# Mutating an antibody Fv against a Psychrobacter transposase

Target, a Psychrobacter transposase (possibly one domain): MTKKVRTYSDEFKAEAVKKIADNNGNISATAKQLGIAMQTLSNWQNKANQGKLVGTKQYDPELMSALEEVKRLKRQLKVAEEEREILNEEG

Starting Fv, numbered sequentially along each chain: VH: EVKLQESGAELVKPGASVKLSCKASGYTFTYFLMDWVKQRPGQGLEWIGNIFPLILYTNYNEKFKNKATLTVDTSSSTAYMQLSSLTSDDSAVYYCARVGSGDGNHPYGVLVFWGQGTSVTVSS VL: DIVMTQSQKFMSTSVGDRVSITCKASQNVDEYLSWYQQKPGKSPKPLIYWASKRFTGVPDRFTGSRSGTDFTLTISNVQSEDLADYFCEQNIQSPRTFGAGTKLELK

All structures and binding outcomes here are computed predictions, and none has been measured.

## Trial 1

Problem: Heavy-chain Tyr108, in CDR-H3, packs against target Ile27 and hydrogen-bonds to Ser42. Label Tyr108 to Leu as a predicted gain, loss or neutral change in binding.

Solution: A large predicted loss, so the starting Fv remains the working design. No reliable pose emerges. Leucine is hydrophobic but lacks a flat ring and a polar group, either of which may matter here.

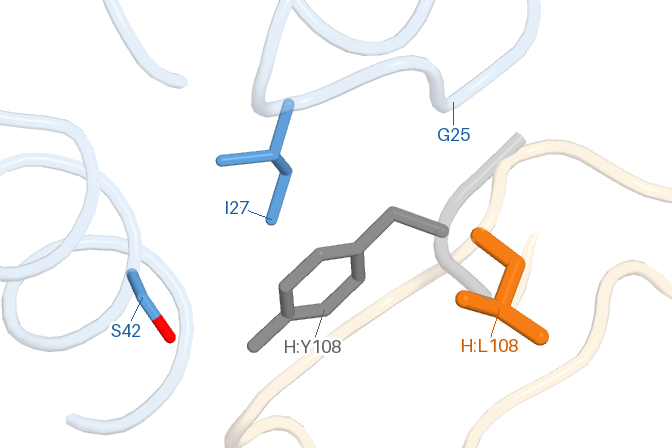
Heavy-chain Tyr108 to Leu, with the old side chain gray, the new one orange, and target Gly25, Ile27 and Ser42 blue. Throughout, dashed lines are the polar contacts of just the one model drawn; the text counts only contacts that most of the models share.

## Trial 2

Problem: Heavy-chain Gly109 shares a backbone hydrogen bond with target Gly25. How does Gly109 to Thr change predicted affinity?

Solution: It probably lowers it sharply, and is dropped. The complex cannot be placed confidently. A branched side chain may crowd this close approach between backbones.

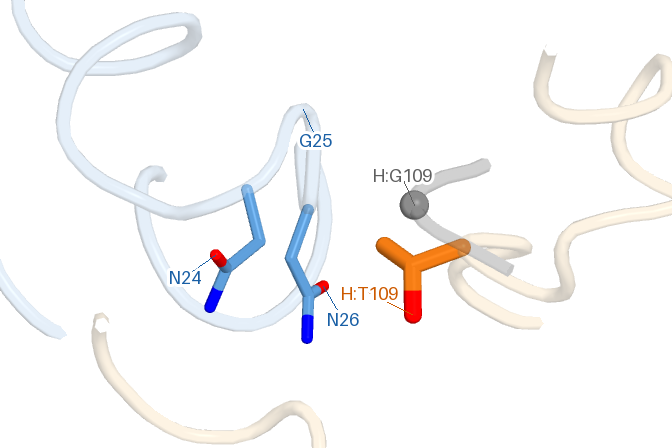
Heavy-chain Gly109 to Thr beside target Asn24, Gly25 and Asn26.

## Trial 3

Problem: Heavy-chain Tyr57, in CDR-H2, lies against target Lys18, Ala21 and Asp22, hydrogen-bonding to the last. Light-chain Ile92, in CDR-L3, grazes target Asn24, Asn26, Ala29 and Gln33. Do Tyr57 to Ala and Ile92 to Tyr make the modelled binder stickier?

Solution: No, far less sticky in the model, and neither is kept. The pose is uncertain. Losing tyrosine's ring and hydroxyl is a plausible cause, though added bulk at 92 could contribute.

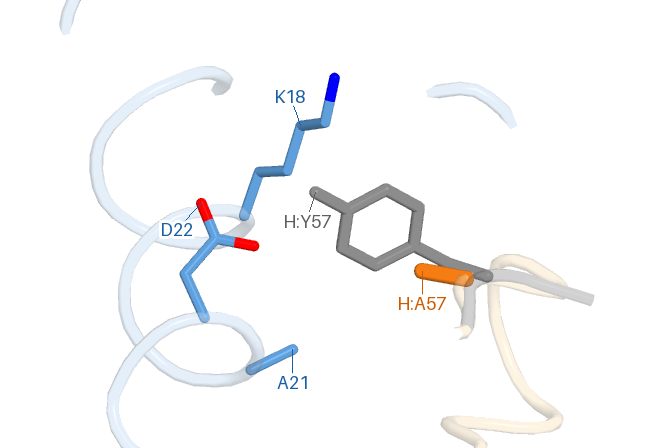
Heavy-chain Tyr57 to Ala near target Lys18, Ala21 and Asp22.

## Trial 4

Problem: Heavy-chain Tyr108 touches target Ile27 and Ser42. Is Tyr108 to His predicted to hurt binding?

Solution: No, it is predicted to help, and this becomes the working design. His108 still packs against Ile27 without the Ser42 hydrogen bond, so that bond seems dispensable. Given the leucine result, a flat, polar ring may be what suits this site.

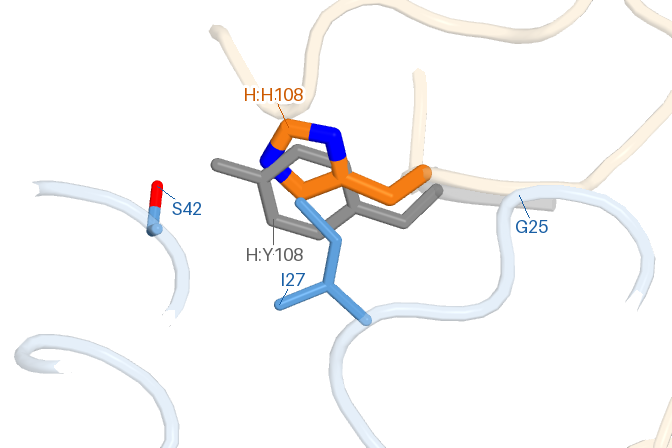
Heavy-chain Tyr108 to His near target Gly25, Ile27 and Ser42.

## Trial 5

Problem: Heavy-chain Ile55 contacts target Lys57 and Gln58, while heavy-chain Asn59 and Gly109 hydrogen-bond to the backbone of target Ala21 and Gly25, respectively. Light-chain Asn91 bonds to target Asn24 and Asn26. Is combining heavy-chain Ile55 to Val, Asn59 to Asp and Gly109 to Asn with light-chain Asn91 to Leu predicted to be harmful or helpful?

Solution: Very harmful, apparently, and all are discarded. No dependable pose results. Several hydrogen bonds are at risk together, so no single mutation can be blamed.

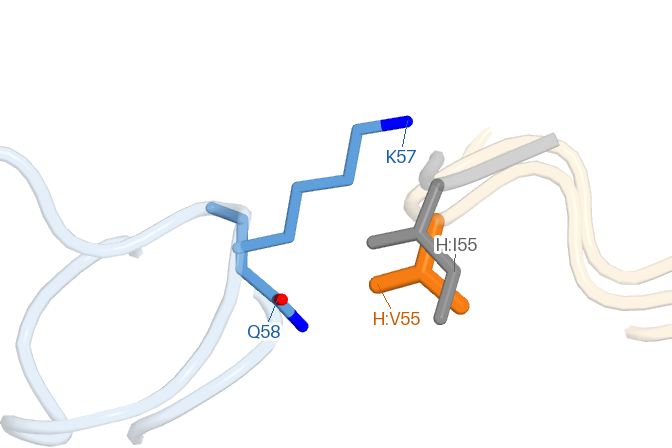
Heavy-chain Ile55 to Val near target Lys57 and Gln58.

## Trial 6

Problem: The backbone of light-chain Ile92 now hydrogen-bonds to target Asn23. Label Ile92 to Leu as a predicted gain, loss or neutral change.

Solution: Neutral in the prediction, so Ile92 stays. Leucine only brushes target Asn24, Asn26, Ala29 and Gln33, and heavy-chain Ile55 loses its packing on target Gln58. These contacts seem to matter little.

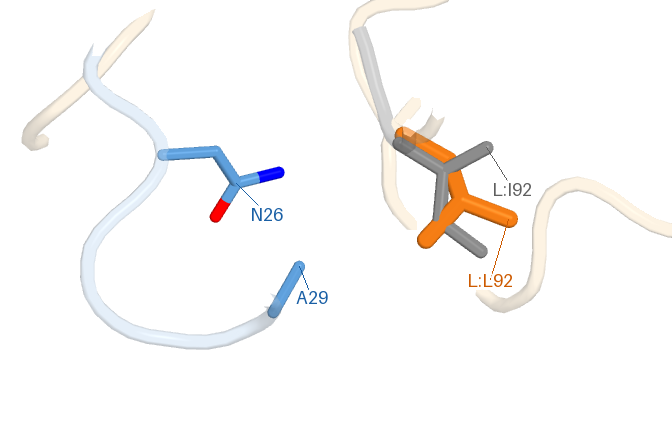
Light-chain Ile92 to Leu near target Asn26 and Ala29.

## Trial 7

Problem: Heavy-chain Gly109 bonds to target Gly25, and light-chain Arg96 packs against target Asn24 and bonds to its backbone. How do Gly109 to Asn and Arg96 to Phe change predicted affinity?

Solution: They probably lower it greatly, and are dropped. The binding mode is unresolved. Phenylalanine's side chain cannot donate arginine's hydrogen bond, and replacing the glycine may be costly in itself.

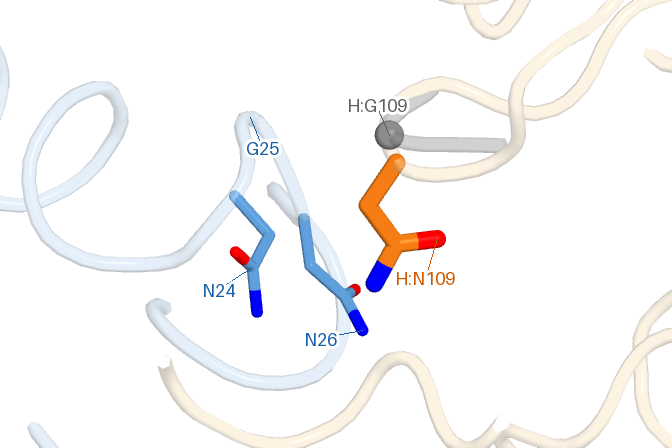
Heavy-chain Gly109 to Asn beside target Asn24, Gly25 and Asn26.

## Trial 8

Problem: Heavy-chain Leu56 has no lasting target contact, and light-chain Ile92 bonds through its backbone to target Asn23. Do Leu56 to Gly and Ile92 to Glu make the modelled binder stickier?

Solution: No, much less sticky by prediction, so neither is adopted. There is no trustworthy pose, and the old contacts do not explain why. Glycine might loosen CDR-H2, or a charge at 92 might be unwelcome.

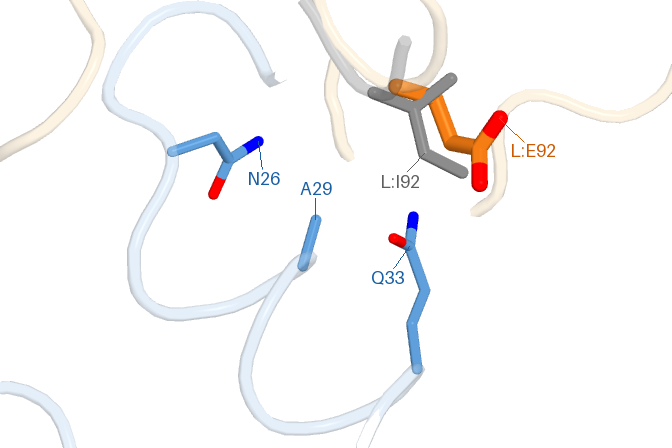
Light-chain Ile92 to Glu near target Asn26, Ala29 and Gln33.

## Trial 9

Problem: Heavy-chain Tyr31, in CDR-H1, rests on target Asn49, and heavy-chain Gly109 bonds to target Gly25. Heavy-chain Thr58 and light-chain Lys53 make no steady contact. Are heavy-chain Tyr31 to Asn, Thr58 to Ser and Gly109 to Gln, with light-chain Lys53 to Asn, predicted to hurt binding?

Solution: Yes, predicted binding suffers badly, and the set is discarded. No convincing pose forms. Position 109 is the leading suspect, given Trial 2, but is not isolated here.

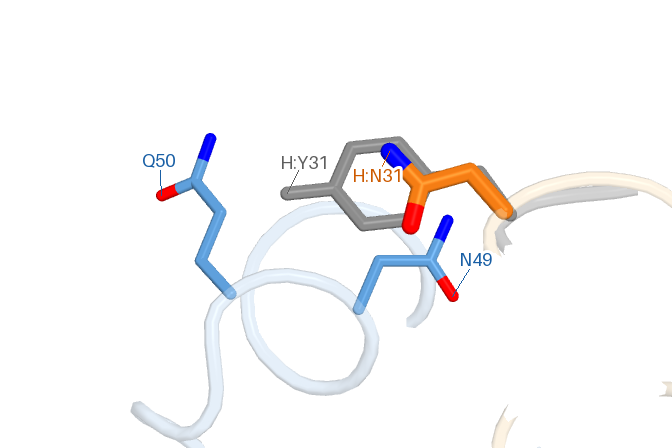
Heavy-chain Tyr31 to Asn near target Asn49 and Gln50.

## Trial 10

Problem: Heavy-chain Tyr31 packs against target Asn49, while heavy-chain Gly102, in CDR-H3, has no stable contact. Are Tyr31 to Asn and Gly102 to Ile predicted to be harmful or helpful?

Solution: Helpful, apparently, and both enter the working design. Asn31 still meets Asn49, and Ile102 packs on target Ile27 and Ser42. Heavy-chain His108 adds packing on target Asn26 and a bond to the Ile27 backbone, and heavy-chain Leu54 reaches target Ala48. Heavy-chain Ile55 loses its packing, and light-chain Glu31 its salt bridge to target Lys32. New hydrophobic contact at 102 is a plausible reason, though neither mutation is tested alone.

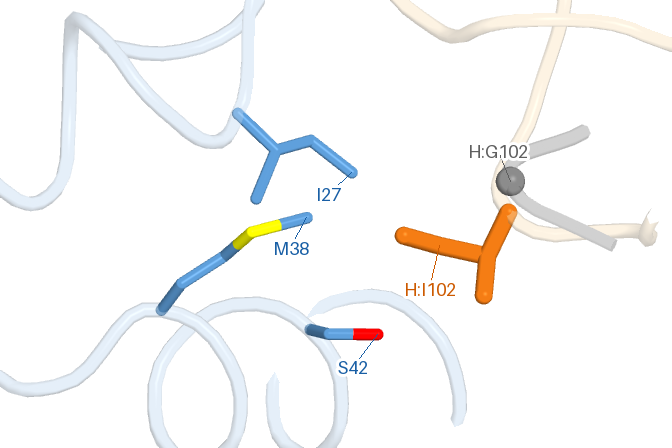
Heavy-chain Gly102 to Ile near target Ile27, Met38 and Ser42.

## Trial 11

Problem: Light-chain Ile92 now only skims target Asn24, Asn26, Ala29 and Gln33. Label Ile92 to Leu as a predicted gain, loss or neutral change in this background.

Solution: Predicted neutral again, and not kept. Leucine skims the same residues except Gln33. So light a contact probably cannot distinguish two isomers.

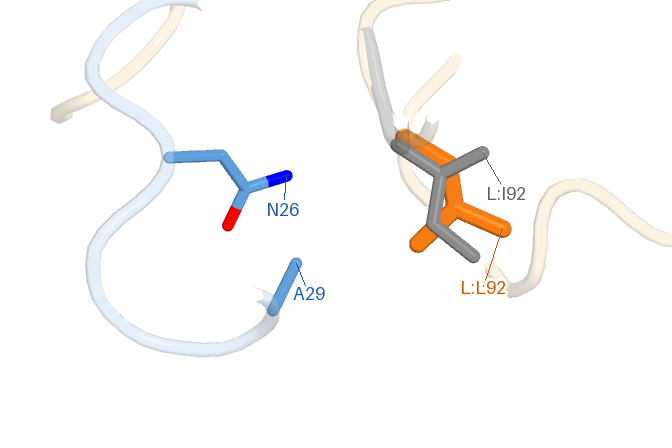
Light-chain Ile92 to Leu beside target Asn26 and Ala29.

## Trial 12

Problem: Light-chain Ser94, in CDR-L3, makes faint contact with target Asp22 and Asn24. How does Ser94 to Tyr change predicted affinity?

Solution: It probably lowers it steeply, so serine stays. The model finds no secure pose. Faint contact need not mean spare room, and a large ring may collide with the target loop.

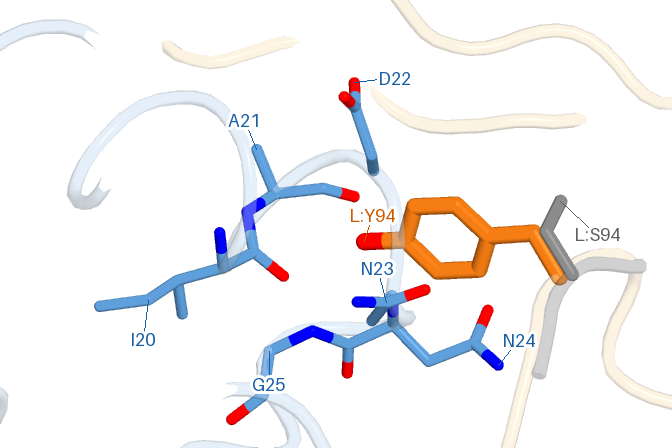
Light-chain Ser94 to Tyr beside target residues Ile20 through Gly25.

## Trial 13

Problem: Heavy-chain Tyr57 covers target Lys18, Ala21 and Asp22, heavy-chain Ile102 meets target Ile27 and Ser42, and heavy-chain His108 contacts target Asn26 through Ser28 and Met38. Light-chain Asn91 bonds to target Asn24 and Asn26. Do heavy-chain Tyr57 to Trp, Ile102 to Val and His108 to Lys, with light-chain Asn91 to Tyr, make the modelled binder stickier?

Solution: No, far less sticky in the model, and none is retained. The placement is unreliable. Crowding at 57 or 91, reduced packing at 102, or losing the ring at 108 could each contribute.

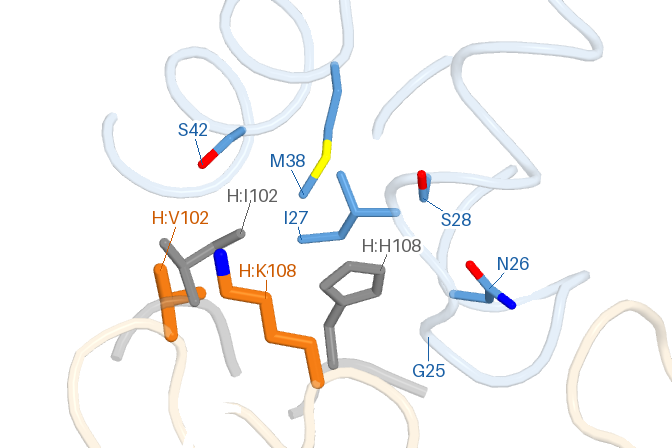
Heavy-chain His108 to Lys and Ile102 to Val near target Asn26, Ile27, Met38 and Ser42.

## Trial 14

Problem: Heavy-chain Phe52 packs against target Ala21 and Gln45, and light-chain Arg96 bonds to the backbone of target Asn24. Are Phe52 to His and Arg96 to Asp predicted to hurt binding?

Solution: Yes, they hurt predicted binding severely and are dropped. No firm pose appears. Aspartate reverses the charge and removes a hydrogen-bond donor, while histidine makes a hydrophobic contact more polar; either may be responsible.

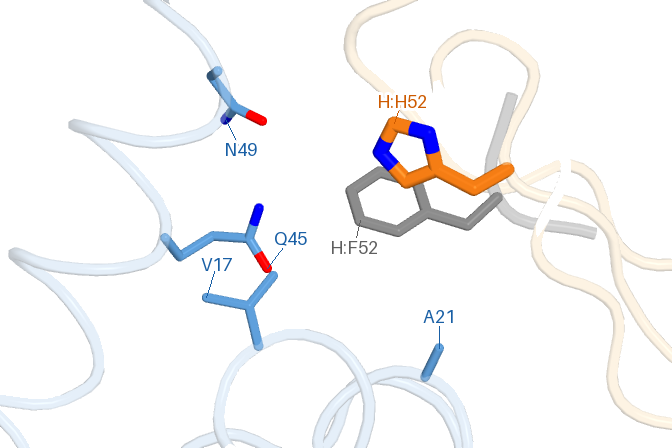
Heavy-chain Phe52 to His near target Val17, Ala21, Gln45 and Asn49.

## Trial 15

Problem: Heavy-chain Leu33, in CDR-H1, sits against target Ala21. Is Leu33 to Ile predicted to be harmful or helpful?

Solution: Neither, apparently, and the working design is unchanged. Isoleucine touches target Ile20 as well as Ala21, but probably buries a similar amount of hydrophobic surface.

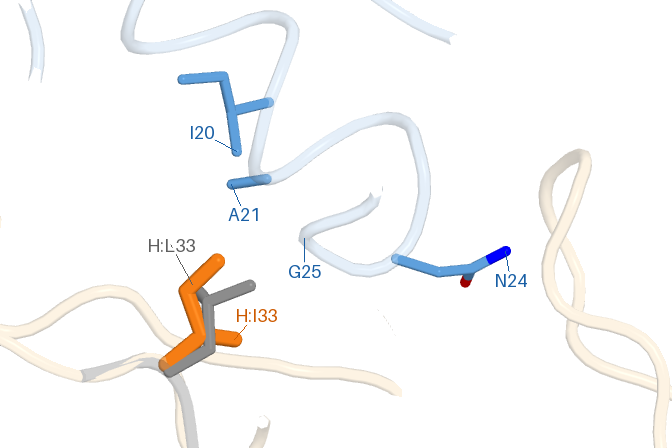
Heavy-chain Leu33 to Ile near target Ile20 and Ala21.

## Trial 16

Problem: In the heavy chain, Asn31 meets target Asn49; Leu54 meets target Ala48, Asn49 and Gln58; Tyr57 covers target Lys18, Ala21 and Asp22; and Gly109 bonds to target Gly25. Label Asn31 to Thr, Leu54 to Ser, Tyr57 to Gln and Gly109 to Leu together as a predicted gain, loss or neutral change.

Solution: A large predicted loss, and all are discarded. The pose is indeterminate. Reduced CDR-H2 packing and bulk at 109 are plausible causes that cannot be separated.

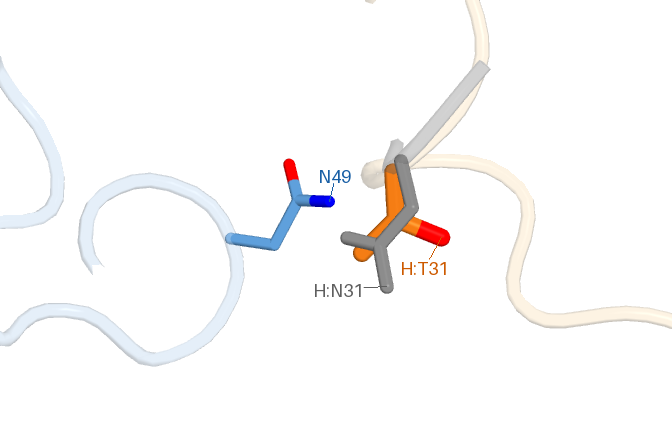
Heavy-chain Asn31 to Thr near target Asn49.

## Trial 17

Problem: Heavy-chain Leu33 touches target Ala21, and heavy-chain Ser101 has no steady contact. Light-chain Tyr32, in CDR-L1, packs against target Asn26 and Ser28, and light-chain Ile92 grazes the surface around Asn26. How do heavy-chain Leu33 to Ile and Ser101 to Gly, with light-chain Tyr32 to Phe and Ile92 to Leu, change predicted affinity?

Solution: They probably raise it, and all are carried forward. Ile33 adds target Ile20, Phe32 keeps the ring's packing, and positions 101 and 92 still contribute little contact. Heavy-chain Ile102 gains target Gln45, while light-chain Asn91 loses its backbone bond to target Asn26. The mutations at 33 and 92 are neutral alone, so the gain may come from Gly101 letting CDR-H3 settle, from Phe32 shedding a hydroxyl, or from the combination.

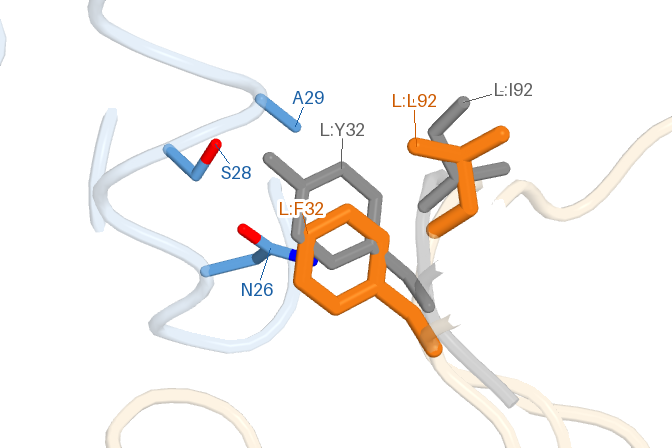
Light-chain Tyr32 to Phe and Ile92 to Leu near target Asn26, Ser28 and Ala29.

## What this target wants

The best design comes from Trial 17, with a confidently modelled interface and far better predicted binding than the start: VH: EVKLQESGAELVKPGASVKLSCKASGYTFTNFIMDWVKQRPGQGLEWIGNIFPLILYTNYNEKFKNKATLTVDTSSSTAYMQLSSLTSDDSAVYYCARVGGIDGNHPHGVLVFWGQGTSVTVSS VL: DIVMTQSQKFMSTSVGDRVSITCKASQNVDEFLSWYQQKPGKSPKPLIYWASKRFTGVPDRFTGSRSGTDFTLTISNVQSEDLADYFCEQNLQSPRTFGAGTKLELK

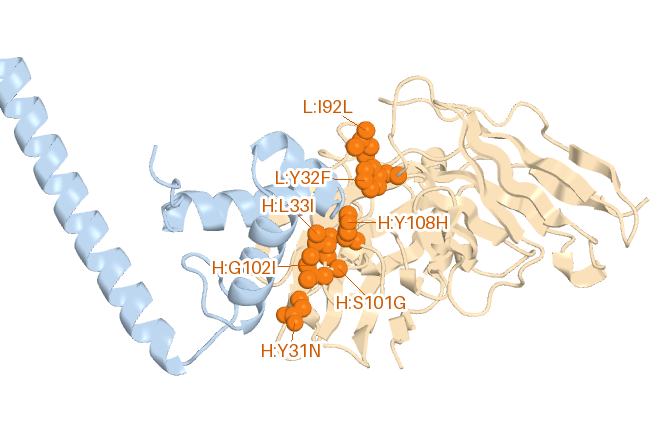
The final complex, with the target pale blue, the binder pale orange, and side chains that differ from the start as orange spheres.

Along the target's Asn24 to Asn26 loop, the predictions favor hydrogen bonding and little bulk: glycine at heavy-chain 109, serine at light-chain 94, and the bonds made by light-chain Asn91, Arg96 and the Gln93 backbone. Around target Ile27, they favor a small polar ring at heavy-chain 108 and, less certainly, isoleucine at heavy-chain 102.

On the helix bearing target Ala21, the favored design packs heavy-chain Ile33, Phe52 and Tyr57, with heavy-chain Asn50 and Asn59 bonding to the backbone. Heavy-chain Asn31 and Leu54 cover target Asn49. Leucine and isoleucine appear interchangeable at heavy-chain 33 and light-chain 92.

The predictions argue most directly against threonine at heavy-chain 109, leucine at heavy-chain 108 and tyrosine at light-chain 94. They also discourage other side chains at 109 and replacing heavy-chain Tyr57 or light-chain Asn91 or Arg96, though that evidence comes only from combined mutations.